The binder covers a surface of helices and an adjoining loop on holo-[acyl-carrier-protein] synthase from Nitrospinota bacterium. All structures and outcomes here are computed by a structural model: plausible, but untested by experiment.

Target sequence: MIDFSATLAGGPAIRAGVDICSQYRIRHAAERHGERFIHQVFTEREIAYCSTQADPYPSYTARFAAKEAVMKLLGKGVWVIPFTNVEVGRGAEGRPFIILTGKAEELARELGIKSMDVTISHEKDGYAVAFVTALADPKKPSSGR

Starting binder, an 84-residue minibinder: NDEVRRRFEQLFDLMRQYENGDPEAKNLIQFNLMMLIDEVPGDEELEEELERVLRIFSRPDDPGPEVVRRELRRLKRAYRRRFQ

Co-folded model of the target and the binder:
């Protein structure tokens, strides 16, 4: 028997989060609650980019899934971090990356997170999936011990 | 289903944090309410309760702890009827 929660106690910790999000859910919430929903969830930079798309909702949904995946990576069932504290940026050739601010940044530092990466897959009229991984300082293990 | 219950439990915790004086909880309460309103189709009572709480937290003036405590109790009662 190998207990992987203890196997890396002295080495780097690997953290992950995944989320699947329906475009219908995001579109419906935005239609029902208007700009309040959009500004509660997305940063001004994210809104500016998504609004340049012919249909912004695939891009909004992808970012929502990425934010949820980051929230899961940072802590089990802890939803006390504003969604705007997690921003999905665009790097070279459009590759997504994560920017953390505020409480999200503070928690990541407490967890000893050294790097974070994201990958997103989505369909035009369906679902987005975001998968986030991070490497953490070995002195900041998950709370699951 | 389990995700919806988890979001309700998160909302209740956030409302308690707000009642205990955490001002940062307000925006998170509003967000969770907006998401949850669409997660209870077919239960008009629970949806109306969520919308009333959202309206209270959307005002410029912060609701007092007595208001929050009352609304939390009402919301928990409607939640229990839906989810036992």
């Amino acid at each position: 028997m190998i207990d992987f929660s203890a196997t890396l106690a002295g080495g780097p910790a690997i953290r992950a989060g995944v989320d699947i999000c329906s475009q219908y859910r995001i579109r419906h919430a935005a239609e029902r609650h208007g700009e309040r929903f959009i500004h509660q969830v997305f940063t001004e930079r994210e809104i500016a980019y998504c609004s340049t798309q012919a249909d912004p909702y695939p891009s909004y949904t992808a970012r929502f899934a990425a934010k949820e995946a980051v929230m899961k990576l940072l802590g089990k069932g802890v939803w006390v971090i504003p969604f705007t504290n997690v921003e999905v940026g665009r790097g070279a050739e459009g590759r997504p990356f994560i920017i953390l601010t505020g409480k999200a940044e503070e928690l990541a530092r407490e967890l000893g997170i050294k790097s974070m990466d994201v990958t997103i897959s989505h369909e035009k009229d369906g679902y987005a999936v975001a998968f986030v991984t991070a490497l953490a300082d070995p002195k900041k293990p998950s709370s699951g011990r | 289903n389990d995700e919806v219950r988890r979001r309700f439990e998160q909302l209740f915790d956030l409302m308690r944090q707000y009642e205990n004086g955490d001002p940062e909880a307000k925006n998170l309460i509003q967000f969770n309410l907006m998401m949850l309103i669409d997660e209870v189709p077919g239960d008009e009572e629970l949806e109306e309760e969520l919308e009333r709480v959202l309206r209270i937290f959307s005002r410029p003036d912060d609701p007092g702890p007595e208001v929050v405590r009352r609304e939390l109790r009402r919301l928990k009662r409607a939640y229990r009827r839906r989810f036992q």

The target's helices present charged and polar residues (Arg25, Arg32, His33, Arg36, Gln40) alongside nonpolar ones (Phe37, Val41, Phe64, Phe83), and its loop runs from Val78 to Pro82. The binder meets this surface mainly with helix 2, flanked by helices 1 and 3. The starting binder is the first baseline.

## Design 1

In binder helix 1, Arg7 lies near the similarly charged target Arg25, and Gln10 grazes the target loop. In helix 2, Phe31 rests against target Val41, Phe64 and Phe83, while Asn32 has no lasting partner. What does R7K+Q10K+F31Y+N32G do to binding?

Prediction: It improves binding, and this becomes the baseline.

Binder Lys7, Lys10, Leu11, Leu14 and Leu28 now gather around target Trp79, which Gly32 brushes. Binder Tyr31 exchanges target Phe64 for Val78, and binder Glu24 loses a salt bridge to target Lys103. Burying the tryptophan and easing charge repulsion probably help, though no substitution can be credited alone.

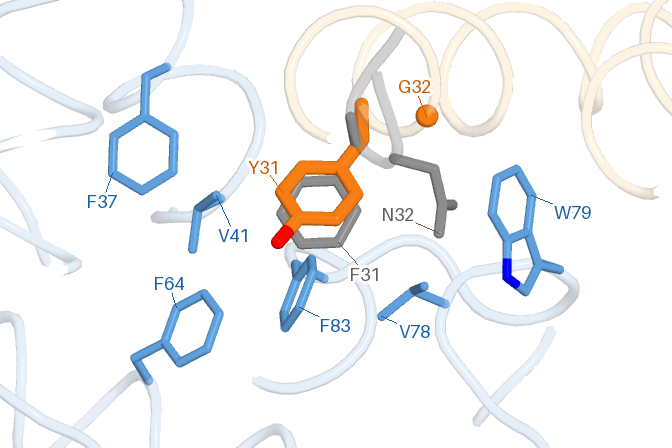
F31Y+N32G near target Val41, Val78, Trp79 and Phe83, with old side chains gray, new ones orange and target residues blue. Each close-up shows one of several predicted models, with close polar atoms joined by dashes; the text counts only contacts that most of the models share.

## Design 2

In binder helix 2, Leu28 lies along target Trp79 to Pro82. Binder Met34 nestles among target His33, Arg36, Phe37 and Gln40, with a backbone hydrogen bond to His33. Is L28K+M34Q a poorer binder than the baseline?

Prediction: Yes, far poorer.

The model cannot place this binder reliably. Putting charged or polar groups into two largely nonpolar contacts is the likely cause.

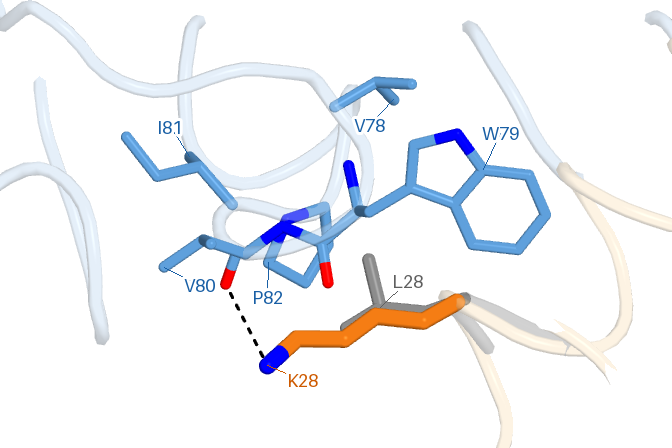
L28K beside target Val78 to Pro82.

## Design 3

Binder Lys10 leans on target Trp79, and binder Ile37, in helix 2, on target His33. Before it is ordered, does K10R+I37V look harmful to binding?

Prediction: Yes, binding suffers.

Both new residues keep the same partners, so the contacts do not explain the loss.

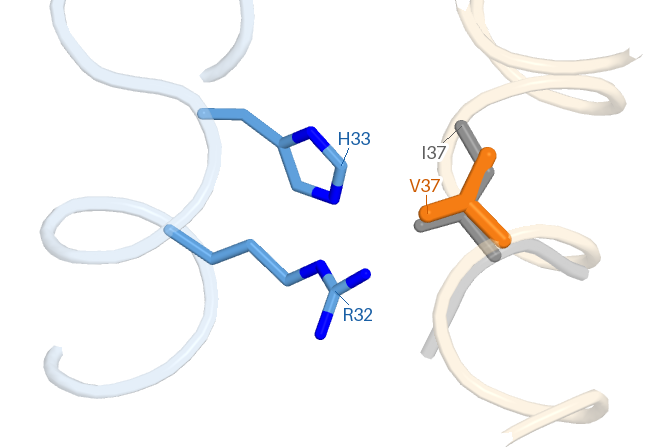
I37V beside target Arg32 and His33.

## Design 4

Binder Lys10, Leu14 and Met35 all touch target Trp79. Binder Asn27, in helix 2, hydrogen-bonds to target Gln40 and meets Pro82. True or false: K10E+L14W+N27Y+M35Y changes binding very little.

Prediction: False; binding deteriorates sharply.

No dependable binding arrangement emerges. Three bulky rings may crowd the interface, and glutamate is a less natural neighbor than lysine for tryptophan's electron-rich face.

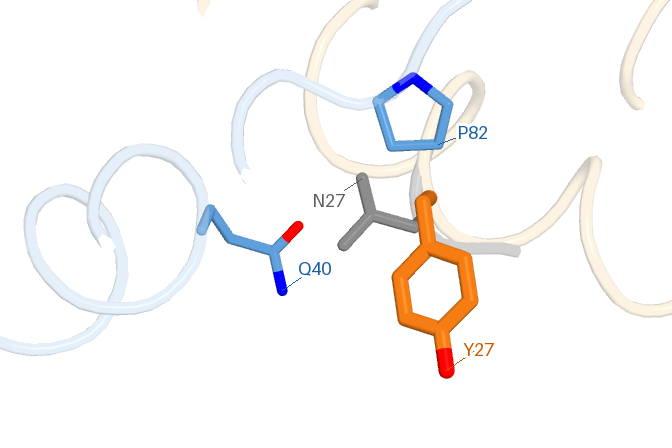
N27Y near target Gln40 and Pro82, overlaid on the baseline pose.

## Design 5

In binder helix 2, Gly32 brushes target Trp79 and Asp38 hydrogen-bonds to target His33. For binding, is G32A+D38Q an improvement or a regression?

Prediction: A regression.

Binder Gln38 bonds to the backbone of target Ala29 instead. Binder Ala32, Tyr31 and Leu36 now press on target Trp79, while Leu11 and Met35 lose it. The added methyl may disturb the fit around the ring, or the His33 bond may be missed.

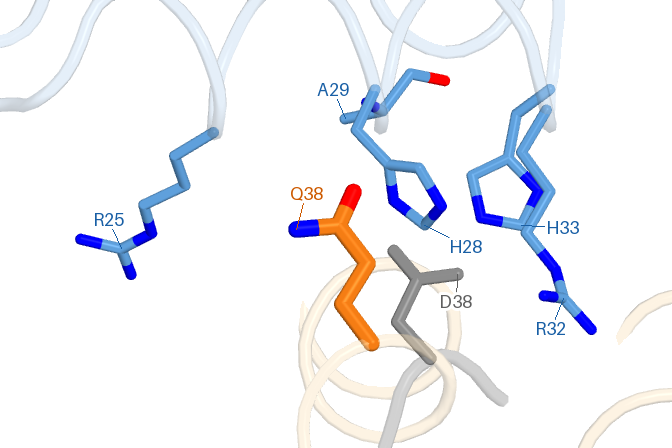
D38Q near target Ala29, Arg32 and His33.

## Design 6

Binder Asn27 meets target Gln40 and Pro82, while Arg55, in binder helix 3, has no regular partner. Does N27S+R55E make the binder stick better?

Prediction: Yes, binding improves, making this the baseline.

Binder Ser27 keeps a hydrogen bond to target Gln40 and adds one involving backbone, perhaps because its shorter side chain allows a closer approach. Binder Glu55 only skims target Arg36, but its negative charge may suit this arginine-rich edge.

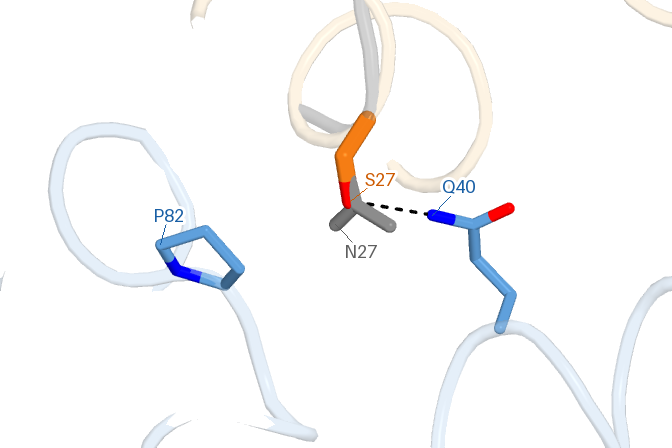
N27S beside target Gln40 and Pro82.

## Design 7

Binder Met34 sits among target His33, Arg36, Phe37 and Gln40. Binder Glu51, in helix 3, forms a salt bridge with target Arg32. What is the binding outcome of M34E+E51L?

Prediction: A large reduction.

The binder's position becomes uncertain. Glutamate is probably costly to bury against target Phe37, and leucine cannot form the salt bridge.

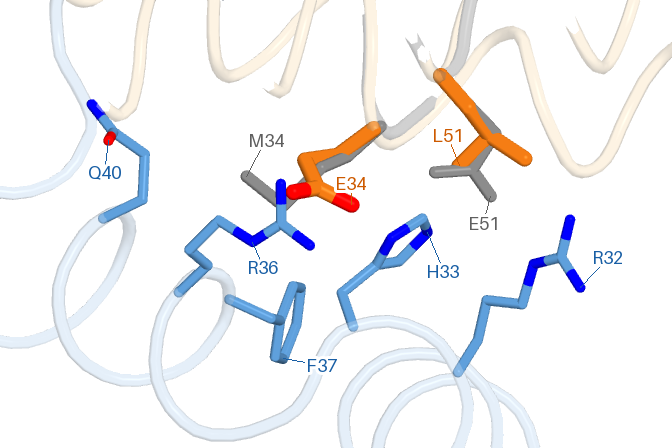
M34E+E51L near target Arg32, His33 and Phe37, overlaid on the baseline pose.

## Design 8

Binder Leu14 rests on target Trp79, and binder Glu55 skims target Arg36. Does L14F+E55L bind more poorly than the baseline?

Prediction: Yes, much more poorly.

Both positions keep their neighbors, but binder Tyr31 shifts from target Val78 to Trp79, and binder Ser27 loses part of its bonding to target Gln40. Binder Leu28 and Glu24 gain contacts without compensating. The larger ring may distort the fit, and the lost negative charge may also matter.

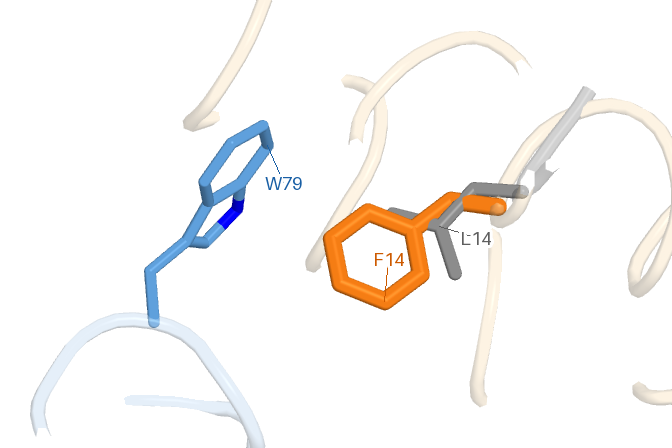
L14F beside target Trp79.

## Design 9

Binder Leu14 covers part of target Trp79, and binder Glu51 pairs with target Arg32. Would ordering L14A+E51R mean giving up some binding?

Prediction: Yes, a great deal.

Binder Ala14 falls short of the tryptophan, and Lys7 also loses it. Binder Arg51 faces the positive charge of target Arg32, although binder Asp38 picks up a salt bridge there. Lost packing and repulsion probably both contribute.

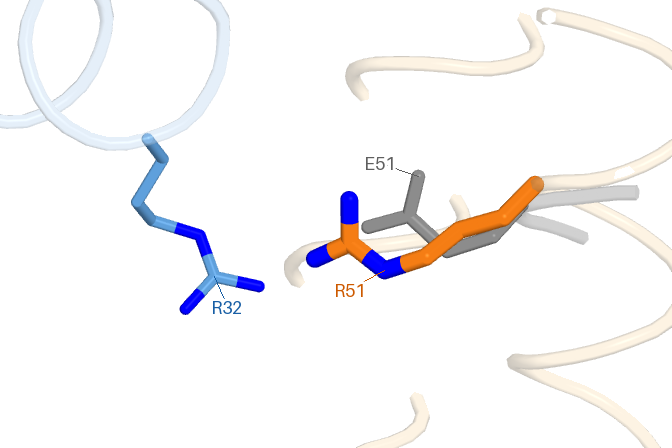
E51R beside target Arg32.

## Design 10

Binder Lys10 and Leu11 touch target Trp79. In binder helix 2, Gln30 lies against target Gln40 and Asp38 bonds to target His33. True or false: K10G+L11I+Q30R+D38F leaves binding nearly unchanged.

Prediction: False; binding falls steeply.

The model finds no convincing complex. Glycine removes a side chain from the tryptophan contact and may loosen helix 1, while phenylalanine cannot replace aspartate's hydrogen bond. The individual costs cannot be separated.

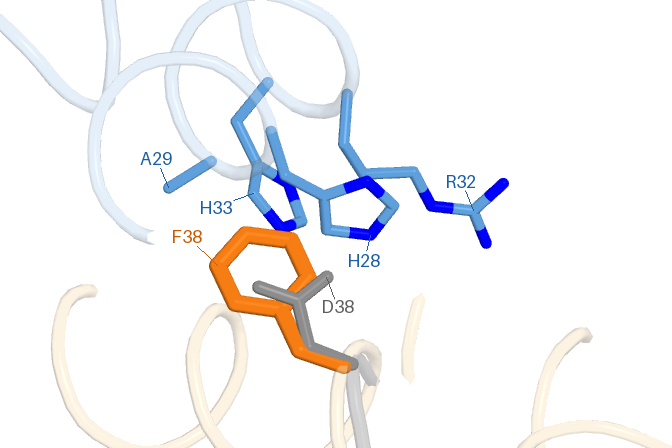
D38F near target His28, Arg32 and His33, overlaid on the baseline pose.

## Design 11

Binder Leu28 spans target Trp79 to Pro82, and binder Glu55 lies at the fringe of target Arg36. Is L28I+E55K a step forward or back for binding?

Prediction: A step back.

Binder Ile28 misses target Ile81, and binder Lys55 finds no partner. Binder Ser27 loses some bonding to target Gln40, while binder Gln30 gains a bond there and Asp38 pairs with target Arg32. Isoleucine's branching near the backbone may fit the loop less well, and lysine may be unwelcome near arginines.

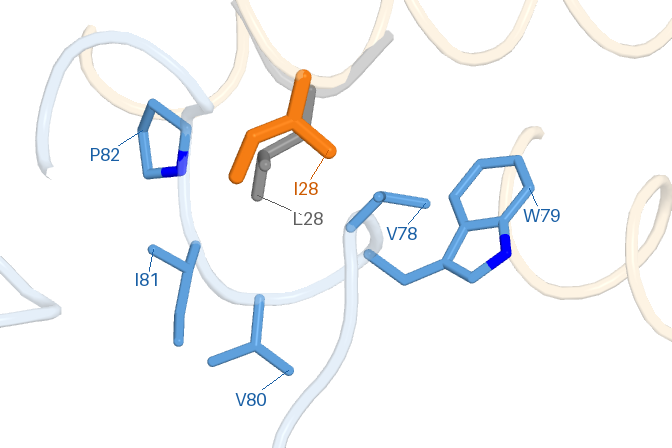
L28I beside target Val78 to Pro82.

## Design 12

Binder Lys7 touches target Trp79, binder Ile37 and Asp38 engage target His33, and binder Glu47, in helix 3, pairs with target Arg32. Does K7R+I37P+D38N+E47R give a tighter grip?

Prediction: No, a much weaker one.

Binder Arg7 keeps the tryptophan but approaches the positive target Arg25. Binder Pro37 and Arg47 lose contact, and Asn38 merely grazes target Arg25 and His28. Removing two acids beside a basic surface probably hurts, and proline may disrupt helix 2.

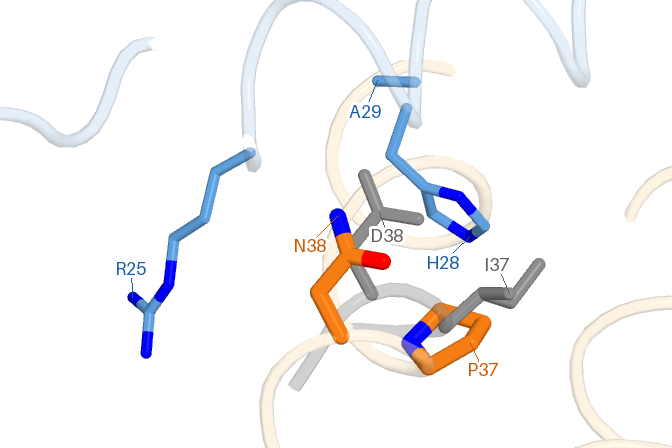
D38N+I37P near target Arg25, His28 and Ala29, with the old binder overlaid on the new pose.

## Design 13

Binder Met34 fits against target His33, Arg36, Phe37 and Gln40, while neighboring Met35 reaches target Val78 and Trp79. How does M34F+M35S affect binding?

Prediction: It weakens it greatly.

No trustworthy placement results. A rigid ring may not fit where flexible methionine does, and serine is probably too small and polar to cover the loop.

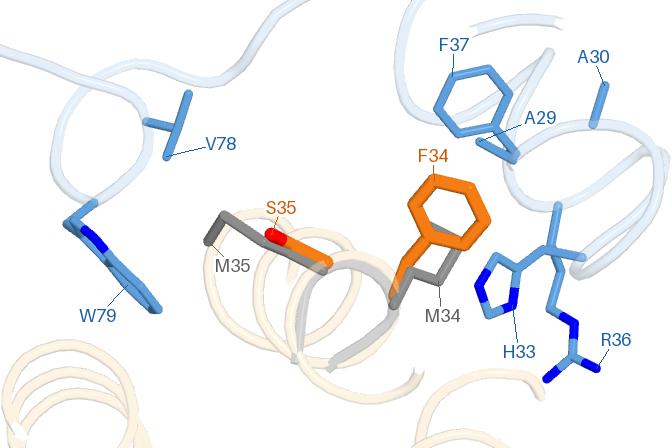
M34F+M35S near target His33, Phe37, Val78 and Trp79, overlaid on the baseline pose.

## Design 14

Binder Lys7 and Leu28 contact the target loop, and binder Tyr31 touches target Val41, Val78 and Phe83. Arg52, in binder helix 3, has no stable partner. Is K7Y+L28N+Y31F+R52E the poorer binder?

Prediction: Yes, by a wide margin.

Binder Tyr7 hydrogen-bonds to target Arg25, binder Asn28 bonds to the loop's backbone, and binder Phe31 adds target Phe37, Phe64 and Trp79 but loses Val78. Binder Glu52 remains unpaired. The gains apparently fail to offset losing leucine's nonpolar cover, binder Ser27's bonds to target Gln40 and binder Met35's hold on target Trp79.

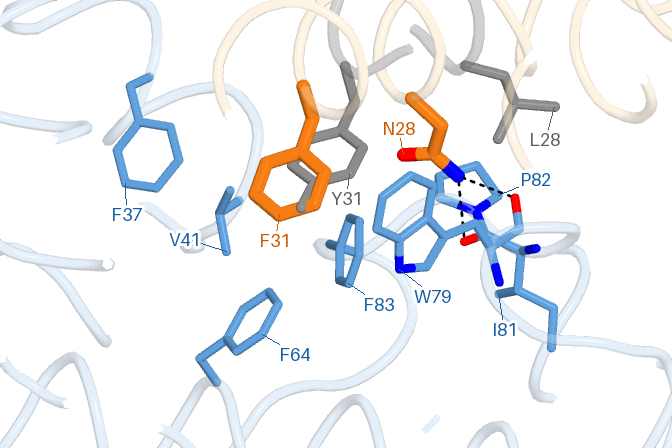
Y31F+L28N near target Phe37, Phe64, Trp79, Ile81 and Phe83.

## Design 15

In binder helix 2, Gln30 lies against target Gln40, and Glu39 makes no persistent contact in this baseline. Is there a binding penalty to weigh before ordering Q30I+E39S?

Prediction: No, it helps, and this becomes the baseline.

Binder Ile30 still meets target Gln40, and binder Ser39 stays free. Isoleucine may fit more snugly against the glutamine's carbon chain, but the contacts alone do not account for the gain.

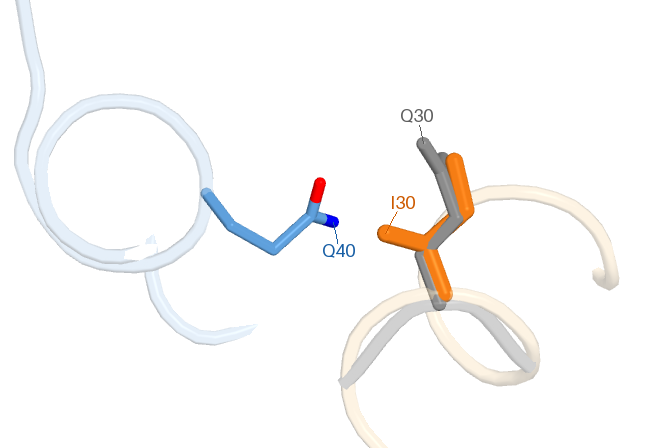
Q30I beside target Gln40.

## Design 16

Glu48 and Glu49, in binder helix 3, have no consistent contact with the target. True or false: E48R+E49R makes little difference to binding.

Prediction: True; the baseline stays.

Neither arginine engages the target, which probably explains why even two charge reversals are tolerated.

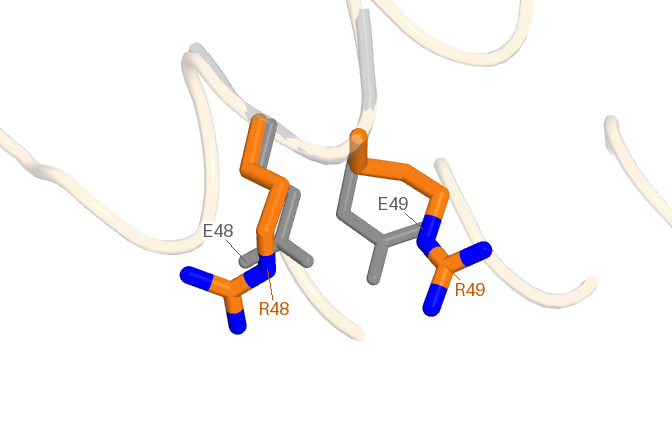
E48R+E49R, with no target residue close enough to be drawn.

## What this target wants

Design 15 is the best overall, with a confidently modelled interface and far better predicted binding than the start. It carries R7K+Q10K+N27S+Q30I+F31Y+N32G+E39S+R55E.

Final sequence: NDEVRRKFEKLFDLMRQYENGDPEAKSLIIYGLMMLIDSVPGDEELEEELERVLEIFSRPDDPGPEVVRRELRRLKRAYRRRFQ

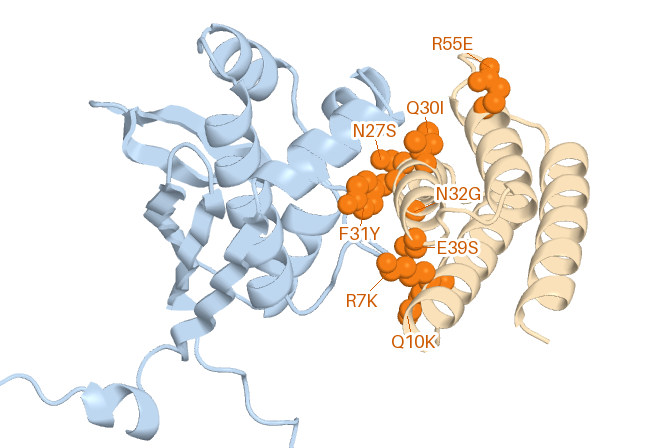
The final complex, with the target pale blue, the binder pale orange and side chains that differ from the start as orange spheres.

Because substitutions are tested in groups, preferences at single positions are inferences. The predictions favor enclosing target Trp79 with the long carbon chains of binder Lys7 and Lys10 and the nonpolar Leu14, Leu28 and Met35, with Gly32 leaving room. In the middle, they favor aromatic Tyr31 on the binder against target Val41, Val78 and Phe83, and flexible Met34 against target His33 and Phe37.

Target Gln40 appears to suit a small hydrogen-bonding residue at binder position 27 and a nonpolar one at 30. Binder Ile37 and Asp38 hold target His33, and the basic edge favors acids: binder Glu47 and Glu51 pairing with target Arg32, and possibly Glu55 near target Arg36.

The predictions argue against polar or charged residues at binder positions 28 and 34, larger or smaller replacements for Leu14, proline in helix 2, and positive charges facing the target's arginines. Charge appears to matter little at binder positions 48 and 49, which lie clear of the target.